User: A phenylalanine on a helix of the target, a PHP domain protein from Clostridium, sits amid a cluster of nanobody side chains. How is it held?

Target sequence: MMNIDFHVHGLLSKKSKFDEELFLQAIENAKENGLNAFVLCEHFNAKDIYSIQSYLRENYEYEYDRYIVNDFSVFIGMEIDIKNEGHVILCGNRDNIEEIRKNLEDYITKPNFIDFEELLDMGEKCECLMIGSHPYRETHKLYLQPKELLKRLHALDLNATDIHSRGLEIVENEVKNLSQELNISYVTGSDSHYPIQLGSVRTIFNKNISTVKELINLIRENKYKVEVSKAIDLKVFSAKITKQYIKEKIIELDNKKIDI

Starting nanobody: QVQLQESGGGLVQAGDSLRLSCAASGRTDNIYSMGWFRQAPGKEREFVAASRFNGFAADSVKGRFTISRNNAKNTVYLQMNSLKPEDTAVYYCVALVYDEDDDDDDDDDEVYWGQGTQVTVSS

A model of the two together, with the target as the first chain:
């Protein structure tokens, strides 16, 4: 049985440096909260995205389509900004994900993001799992994209951050209704940037999965369940407050070093 | 800009009750969650309780502390019963506010803190 979170960030923010200890805490918190896998999908334009990729290659075994980090499955992806507007998660083989990032180098800065159709073409060519992130988020309104393009996604993201900020009933209805209109599925993503948020949502498959191709097949067949933790508000609130407090402390310490 | 003002702290004996209040003022229309953290001397700030649609609390205070919220007054209350010496801390009100101008980081909502109110529980 696999309990997976499809939307996890290991970095505190796009501008933060990779912190190995924090990443390993995220793995342990995920395990303690009943997960045994997640998709690591850093923002494609995060400053330290290459540092995380190198860290994983240098330190952990890669079997089929995921890293094994202390008996925990880490699938590799990116969360990618698209033109006019929204986010798309691509999850795939590590070599394909790194190649896609290289091909996105001209598209990393607002407003010069890639067209949705071009990104879908890249994802399909590399056999990626393609997820529409938080489709109704006010700052990233993916739902406004053309329906014929949205239908090419494999799933939408029922997002824990959105659930806390906008309410479970509203967000769940929006995502269910859009997925039904598009005749695609939805999965769950915490949108975690800090370990406490892991376990807020999960997608449950009846077997362990090691390839992205099998993930795609099972998602298309709706052979899984989704679950929202009863502790979701505690997890999301605590993580967001703690993340911001830590980010501010890091900035304060860096400024003191500059004064030397 | 959001300003948070705590009140209701003080010195009490073990087993007593206190009620903390936190009133928000300024641009309060974007506040979506309010709650409390506390900091004992020499320790990190820790979550106590918060409210979005329902109240939720840390396990260490569950059953003793109750949070409530008056949205019309933009005020959150922390009812603290059966106080113990280990509850001695500065209690900080905190608010999560939508970032209307989030252009670089999806999850950077704004966080506002009050100045804190001291709660001291003598044995």
């Amino acid at each position: 049985m696999m309990n997976i979170d499809f939307h996890v960030h290991g970095l505190l923010s796009k501008k933060s440096k990779f912190d190995e200890e924090l990443f390993l805490q995220a793995i342990e918190n995920a395990k303690e909260n009943g997960l045994n896998a997640f998709v690591l999908c850093e923002h494609f334009n995060a400053k330290d995205i290459y540092s995380i990729q190198s860290y994983l290659r240098e330190n952990y075994e890669y079997e089929y389509d995921r890293y094994i980090v202390n008996d925990f499955s880490v699938f590799i992806g990116m969360e990618i900004d698209i033109k006019n507007e929204g986010h798309v998660i691509l999850c795939g083989n590590r070599d394909n994900i790194e190649e896609i990032r290289k091909n996105l180098e001209d598209y990393i800065t607002k407003p010069n993001f890639i067209d949705f159709e071009e990104l879908l073409d890249m994802g399909e060519k590399c056999e990626c799992l393609m997820i529409g992130s938080h489709p109704y988020r006010e700052t990233h309104k993916l739902y406004l994209q053309p329906k014929e393009l949205l239908k090419r996604l494999h799933a939408l993201d029922l997002n824990a951050t959105d659930i806390h900020s906008r309410g479970l009933e509203i967000v769940e209805n929006e995502v269910k209704n859009l997925s039904q209109e598009l005749n695609i599925s939805y999965v769950t993503g915490s949108d975690s940037h800090y370990p406490i948020q892991l376990g807020s949502v999960r997608t449950i498959f009846n077997k362990n999965i090691s390839t992205v191709k099998e993930l795609i097949n099972l998602i298309r067949e709706n052979k899984y369940k989704v679950e929202v933790s009863k502790a979701i508000d505690l997890k999301v609130f605590s993580a967001k407050i703690t993340k911001q407090y830590i980010k501010e402390k890091i900035i304060e310490l860096d400024n003191k070093k500059i004064d030397i | 800009q959001v300003q948070l003002q705590e009140s209701g702290g003080g010195l009490v004996q073990a087993g007593d009750s206190l009620r903390l209040s936190c009133a928000a003022s300024g641009r309060t229309d974007n506040i979506y969650s309010m709650g409390w953290f506390r900091q004992a001397p020499g320790k990190e700030r820790e979550f106590v309780a918060a409210s979005r649609f329902n109240g939720f609390a840390a396990d260490s205070v569950k059953g003793r502390f109750t949070i409530s919220r008056n949205n019309a007054k933009n005020t959150v209350y922390l009812q603290m019963n059966s106080l113990k010496p280990e509850d001695t801390a500065v209690y900080y009100c905190v608010a999560l506010v939508y970032d209307e101008d989030d252009d670089d980081d999806d999850d950077d909502d704004e966080v506002y803190w009050g100045q804190g109110t001291q709660v001291t529980v003598s044995s």

Expert: That is the target's F237, surrounded by binder residues including F37, F47, F56 and L96. Nearby, CDR1 and CDR2 meet the target's H164, while an acidic CDR3 reaches toward its lysines. Numbering is sequential along each chain, not an antibody scheme. All structures and outcomes here are computed, with no experimental check. Swaps are in the binder and are judged against the template, the best design so far.

User: In CDR3, Y98 hydrogen-bonds to the target's S165 backbone, D104 pairs with K15, and D106 grazes H43. What do Y98D, D104L and D106R do?

Expert: They give a much poorer predicted binder, with no reliable pose. Losing acids beside a lysine-rich surface may hurt, but no one swap can be blamed.

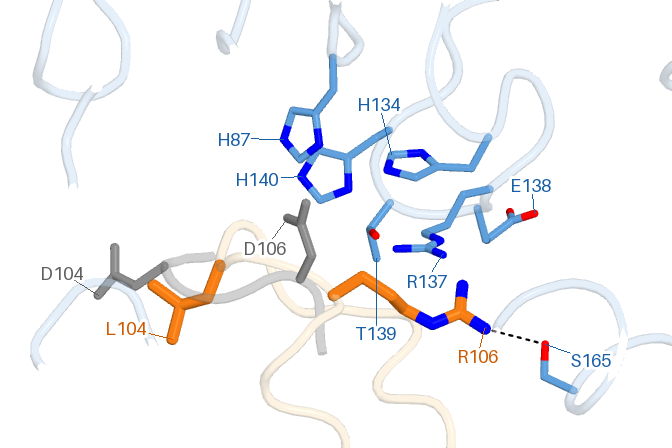
D106R and D104L near the target's R137 and H140, with old side chains gray, new ones orange and target residues blue. Throughout, dashed lines are the polar contacts of just the one model drawn; the text goes by what most predictions agree on, which may be fewer bonds.

User: And M34W, F53E and D105E? M34 in CDR1 brushes the target's F237, F53 in CDR2 rests on R166 and G167, and D105 skims K14.

Expert: This design is a poorer predicted binder. W34 still only brushes F237, E105 meets K15, and E53 finds no lasting partner. Lost packing at 53 may contribute.

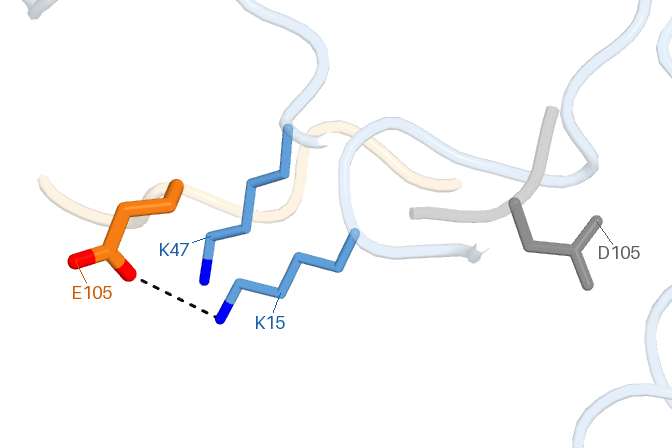
D105E with the target's K15 and K47, the old binder overlaid on the new pose.

User: What about F53S with D107H, where D107 lightly touches the target's R137 and K243?

Expert: The pair makes a poorer predicted binder. H107 lies against R137 and hydrogen-bonds to H140, but S53 loses its hold and the binder's S33 no longer bonds to H164. The losses apparently outweigh the gains.

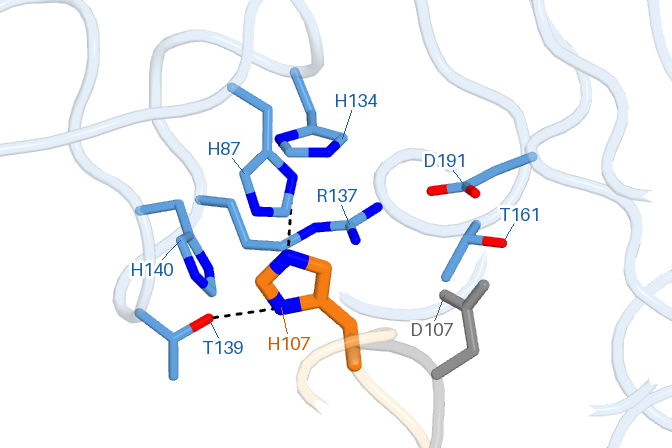
D107H among the target's R137, T139 and H140.

User: F56 in CDR2 contacts the target's H164, D233, L234 and F237, while D103 in CDR3 grazes K110. How do F56M and D103K fare?

Expert: The result is a poorer predicted binder. M56 shifts to A231, and K103 has no stable contact. A flexible chain probably fills this niche less well than a flat ring.

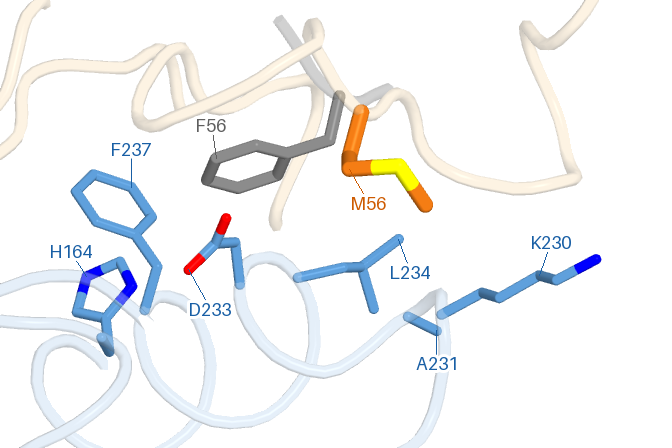
F56M beside the target's A231, L234 and F237.

User: Suppose A57V, D105N and D107H come together. A57 in CDR2 just reaches the target's L234, and both aspartates make only glancing contacts.

Expert: That is a far poorer predicted binder, and its placement is uncertain. The faint original contacts explain little, though losing negative charge could matter.

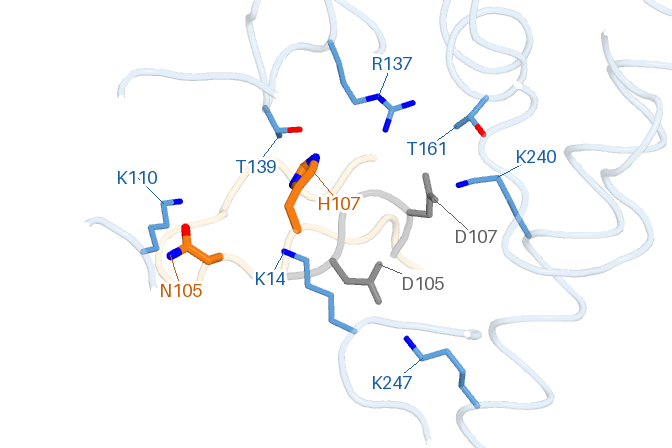
D107H and D105N, overlaid on the earlier pose, near the target's K14, R137 and K240.

User: D109 forms a salt bridge with the target's K240, while D105 and D106 skim K14 and H43. What of D105Q, D106Q and D109E?

Expert: They yield a much poorer predicted binder with no dependable pose. Longer side chains and less charge may suit this stretch badly.

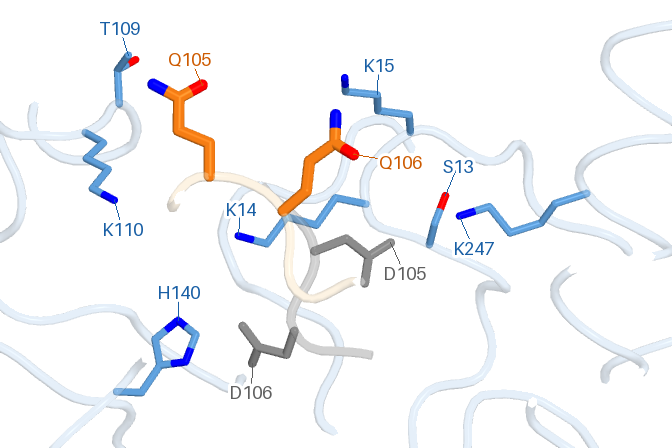
D106Q and D105Q, overlaid on the earlier pose, near the target's K14 and K15.

User: How about F56L and D109G, replacing the ring beside the target's F237 and the partner of K240?

Expert: A far poorer predicted binder results, again without a trustworthy pose. Leucine offers less flat surface and glycine loosens the loop, so either could be responsible.

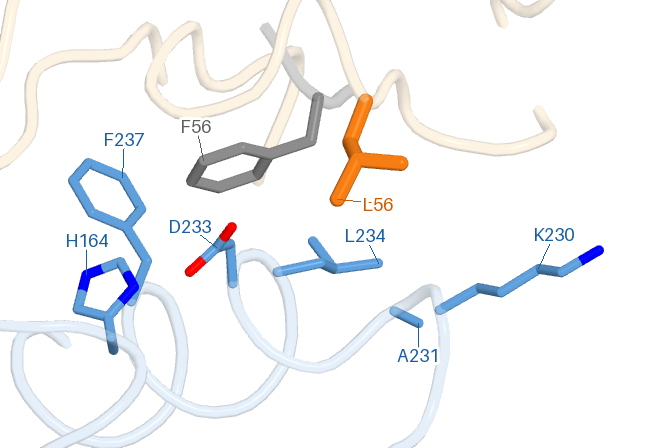
F56L with the target's H164, L234 and F237.

User: R52 in CDR2 bonds to the target's backbone at H164 and S165, and D108 bridges to K243 and K247. What happens with R52N and D108N?

Expert: This is a better predicted binder, and it becomes the template. N52 keeps the H164 backbone bond and adds hydrogen bonds to H164 and D233, plausibly because a short amide fits between them. N108 gives up its salt bridges and grazes T139, to which the binder's Y98 now bonds. Neither swap is tested alone.

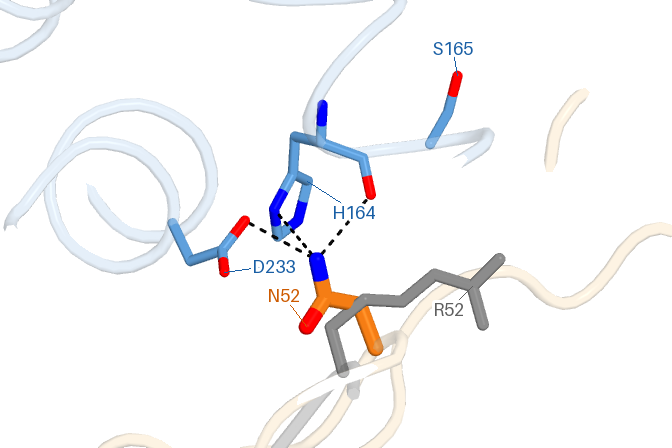
R52N with the target's H164, S165 and D233.

User: In CDR1, N30 has no steady partner, while S33 bonds to the target's H164 and touches F237. E100 in CDR3 sits near E138. What do N30R, S33T and E100L bring?

Expert: They produce a better predicted binder, and all are carried forward. R30 forms a salt bridge with E138, and L100 lies against it, likely relieving repulsion between acids. T33 retains serine's contacts and, with its extra methyl, also packs against H164.

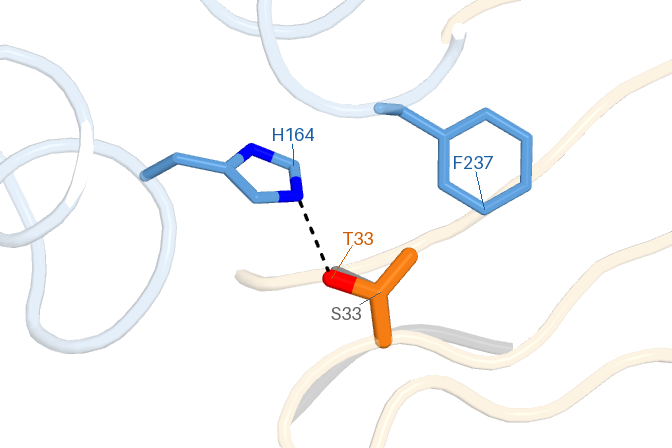
S33T beside the target's H164 and F237.

User: In this template, V94 touches the target's F237, Y98 meets R137 and T139, L100 covers E138, and D107 pairs with K240 and K243. And with V94S, Y98L, L100W and D107R?

Expert: The design is a much poorer predicted binder. W100 stays on E138, but S94 scarcely reaches F237, L98 disengages, and R107 lands beside the positive R137. The binder's D105 also loses its bridge to K247. Charge reversal and thinner packing probably both cost.

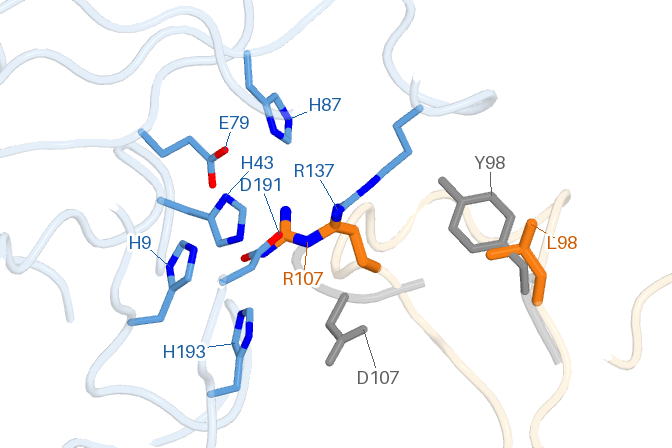
D107R and Y98L with the target's H43, R137 and H193.

User: What if F56E and L100V replace the residues lying on the target's F237 and E138?

Expert: They make a far poorer predicted binder. Neither new residue holds a contact, and the binder's N52 loses its bond to D233. Glutamate seems ill suited to a greasy niche bordered by an acid, and valine may be too short.

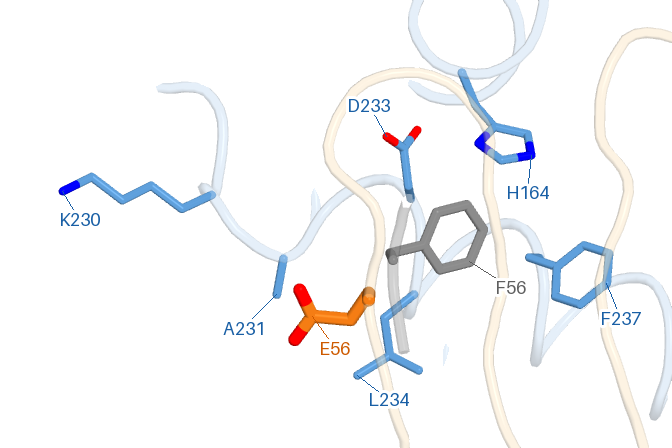
F56E near the target's D233, L234 and F237.

User: Take F53M, F56Y, D105G and D106S. The rings flank the target's H164 helix, D105 pairs with K247, and D106 bonds to H43 and H193.

Expert: Together they give a much poorer predicted binder. Y56 keeps D233 and L234 but leaves H164 and F237, and the other new residues merely graze the target. Weakening CDR2 and CDR3 at once is the likely cause.

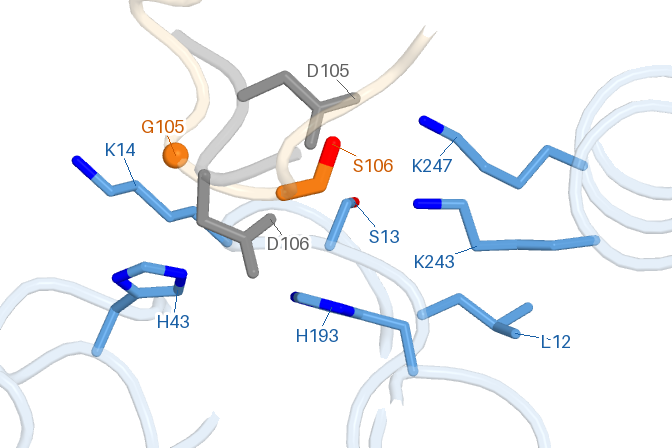
D106S and D105G near the target's K14, H43 and K247.

User: F53 spans the target's S165 to G167, and D109 still pairs with K240. What follows from F53T and D109V?

Expert: This is about as good a predicted binder as the template, which stays. T53 touches only G167, and V109 leans on K240 without a salt bridge. So neither the ring nor that charge appears essential.

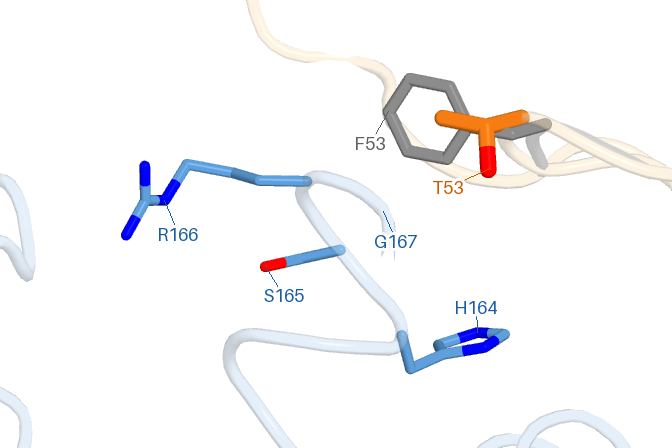
F53T beside the target's S165, R166 and G167.

User: And R30S, F56I, N108D and V111N? R30 pairs with the target's E138, F56 meets F237, N108 bonds to T139, and V111 in CDR3 rests on I241 and Q244.

Expert: That is a far poorer predicted binder, with no credible pose. Disturbing hydrophobic packing at both 56 and 111 is one possible reason.

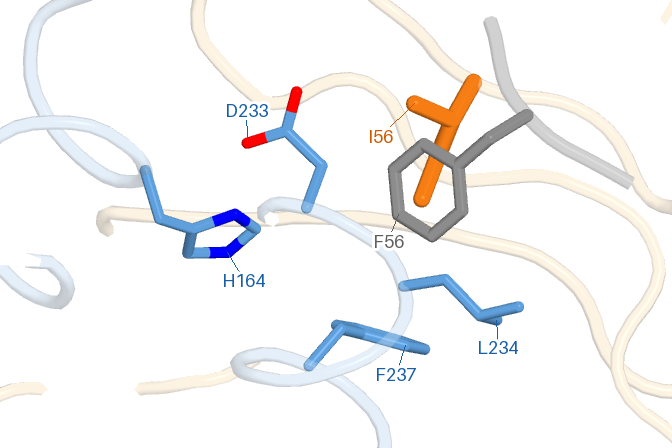
F56I with the target's H164, L234 and F237.

User: Y32 in CDR1, N52 and F56 all touch the target's H164, and V94 touches F237. How do Y32D, N52V, F56Y and V94I compare?

Expert: They make a much poorer predicted binder, whose pose is unresolved. Valine cannot supply asparagine's side-chain hydrogen bonds, and aspartate lacks tyrosine's ring, so the hold on H164 may suffer.

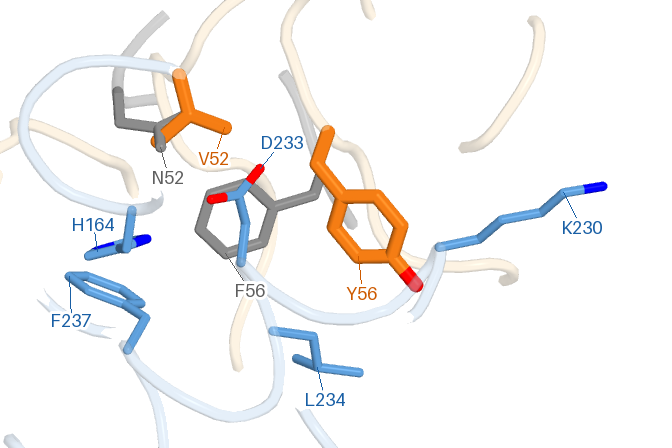
F56Y and N52V around the target's H164 and D233.

User: What about F53T, G55T, D103E and D109V? F53 and D109 meet the target's S165 to G167 and K240, G55 in CDR2 has no regular partner, and D103 grazes K110.

Expert: This is a better predicted binder and becomes the template. T53 touches G167, while V109 rests on K240 and makes a backbone hydrogen bond to Q244. The binder's N54, D105 and D107 gain polar links to D233, K243 and H193. Since F53T with D109V changes little, adding G55T and D103E seems to make the difference. Yet T55 has no stable contact and E103 only brushes K14 and K110, so the effect may be indirect.

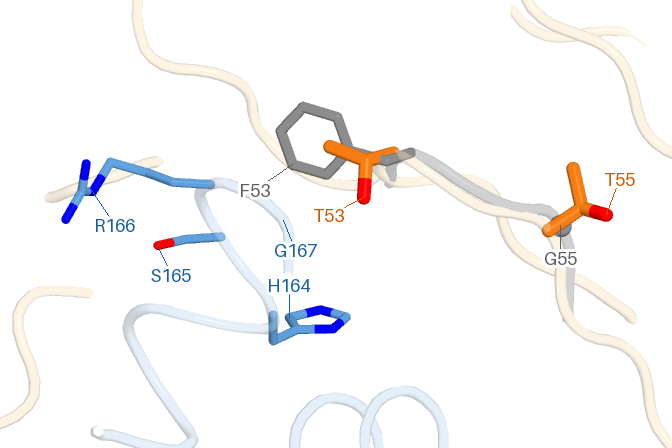
F53T and G55T near the target's H164, R166 and G167.

User: Which design is best overall?

Expert: That one, a far better predicted binder than the start, with a confidently modelled interface. It carries N30R, S33T, R52N, F53T, G55T, E100L, D103E, D108N and D109V, although R30 no longer shows its salt bridge.

Final nanobody: QVQLQESGGGLVQAGDSLRLSCAASGRTDRIYTMGWFRQAPGKEREFVAASNTNTFAADSVKGRFTISRNNAKNTVYLQMNSLKPEDTAVYYCVALVYDLDDEDDDDNVEVYWGQGTQVTVSS

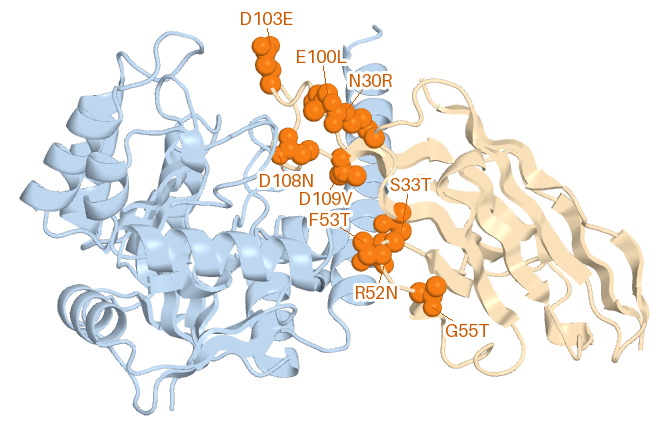
The final complex, with the target pale blue, the binder pale orange and side chains changed from the start as orange spheres.

User: So what does this target want from a binder?

Expert: The predictions favor hydrophobic cover for the target's L234, F237 and I241, supplied by the binder's F37, F47, F56, V94, L96, V111 and W113. Every design replacing F56 is a poorer predicted binder, even with tyrosine, though other swaps always accompany the change.

Around the target's H164 and D233, they favor compact hydrogen-bonding side chains, T33, N52 and N54, alongside the ring of Y32. Against its R137 to T139 loop, they favor Y98, a neutral N108 and leucine rather than an acid at 100. Aspartates at binder positions 104 to 107 suit the target's K15, H43, H193, K240, K243 and K247, whereas 53 tolerates threonine and 109 valine.

The changes to avoid, by these predictions, are stripping or reversing the charge at 104 to 107 and putting polar side chains into the hydrophobic cluster around the target's F237.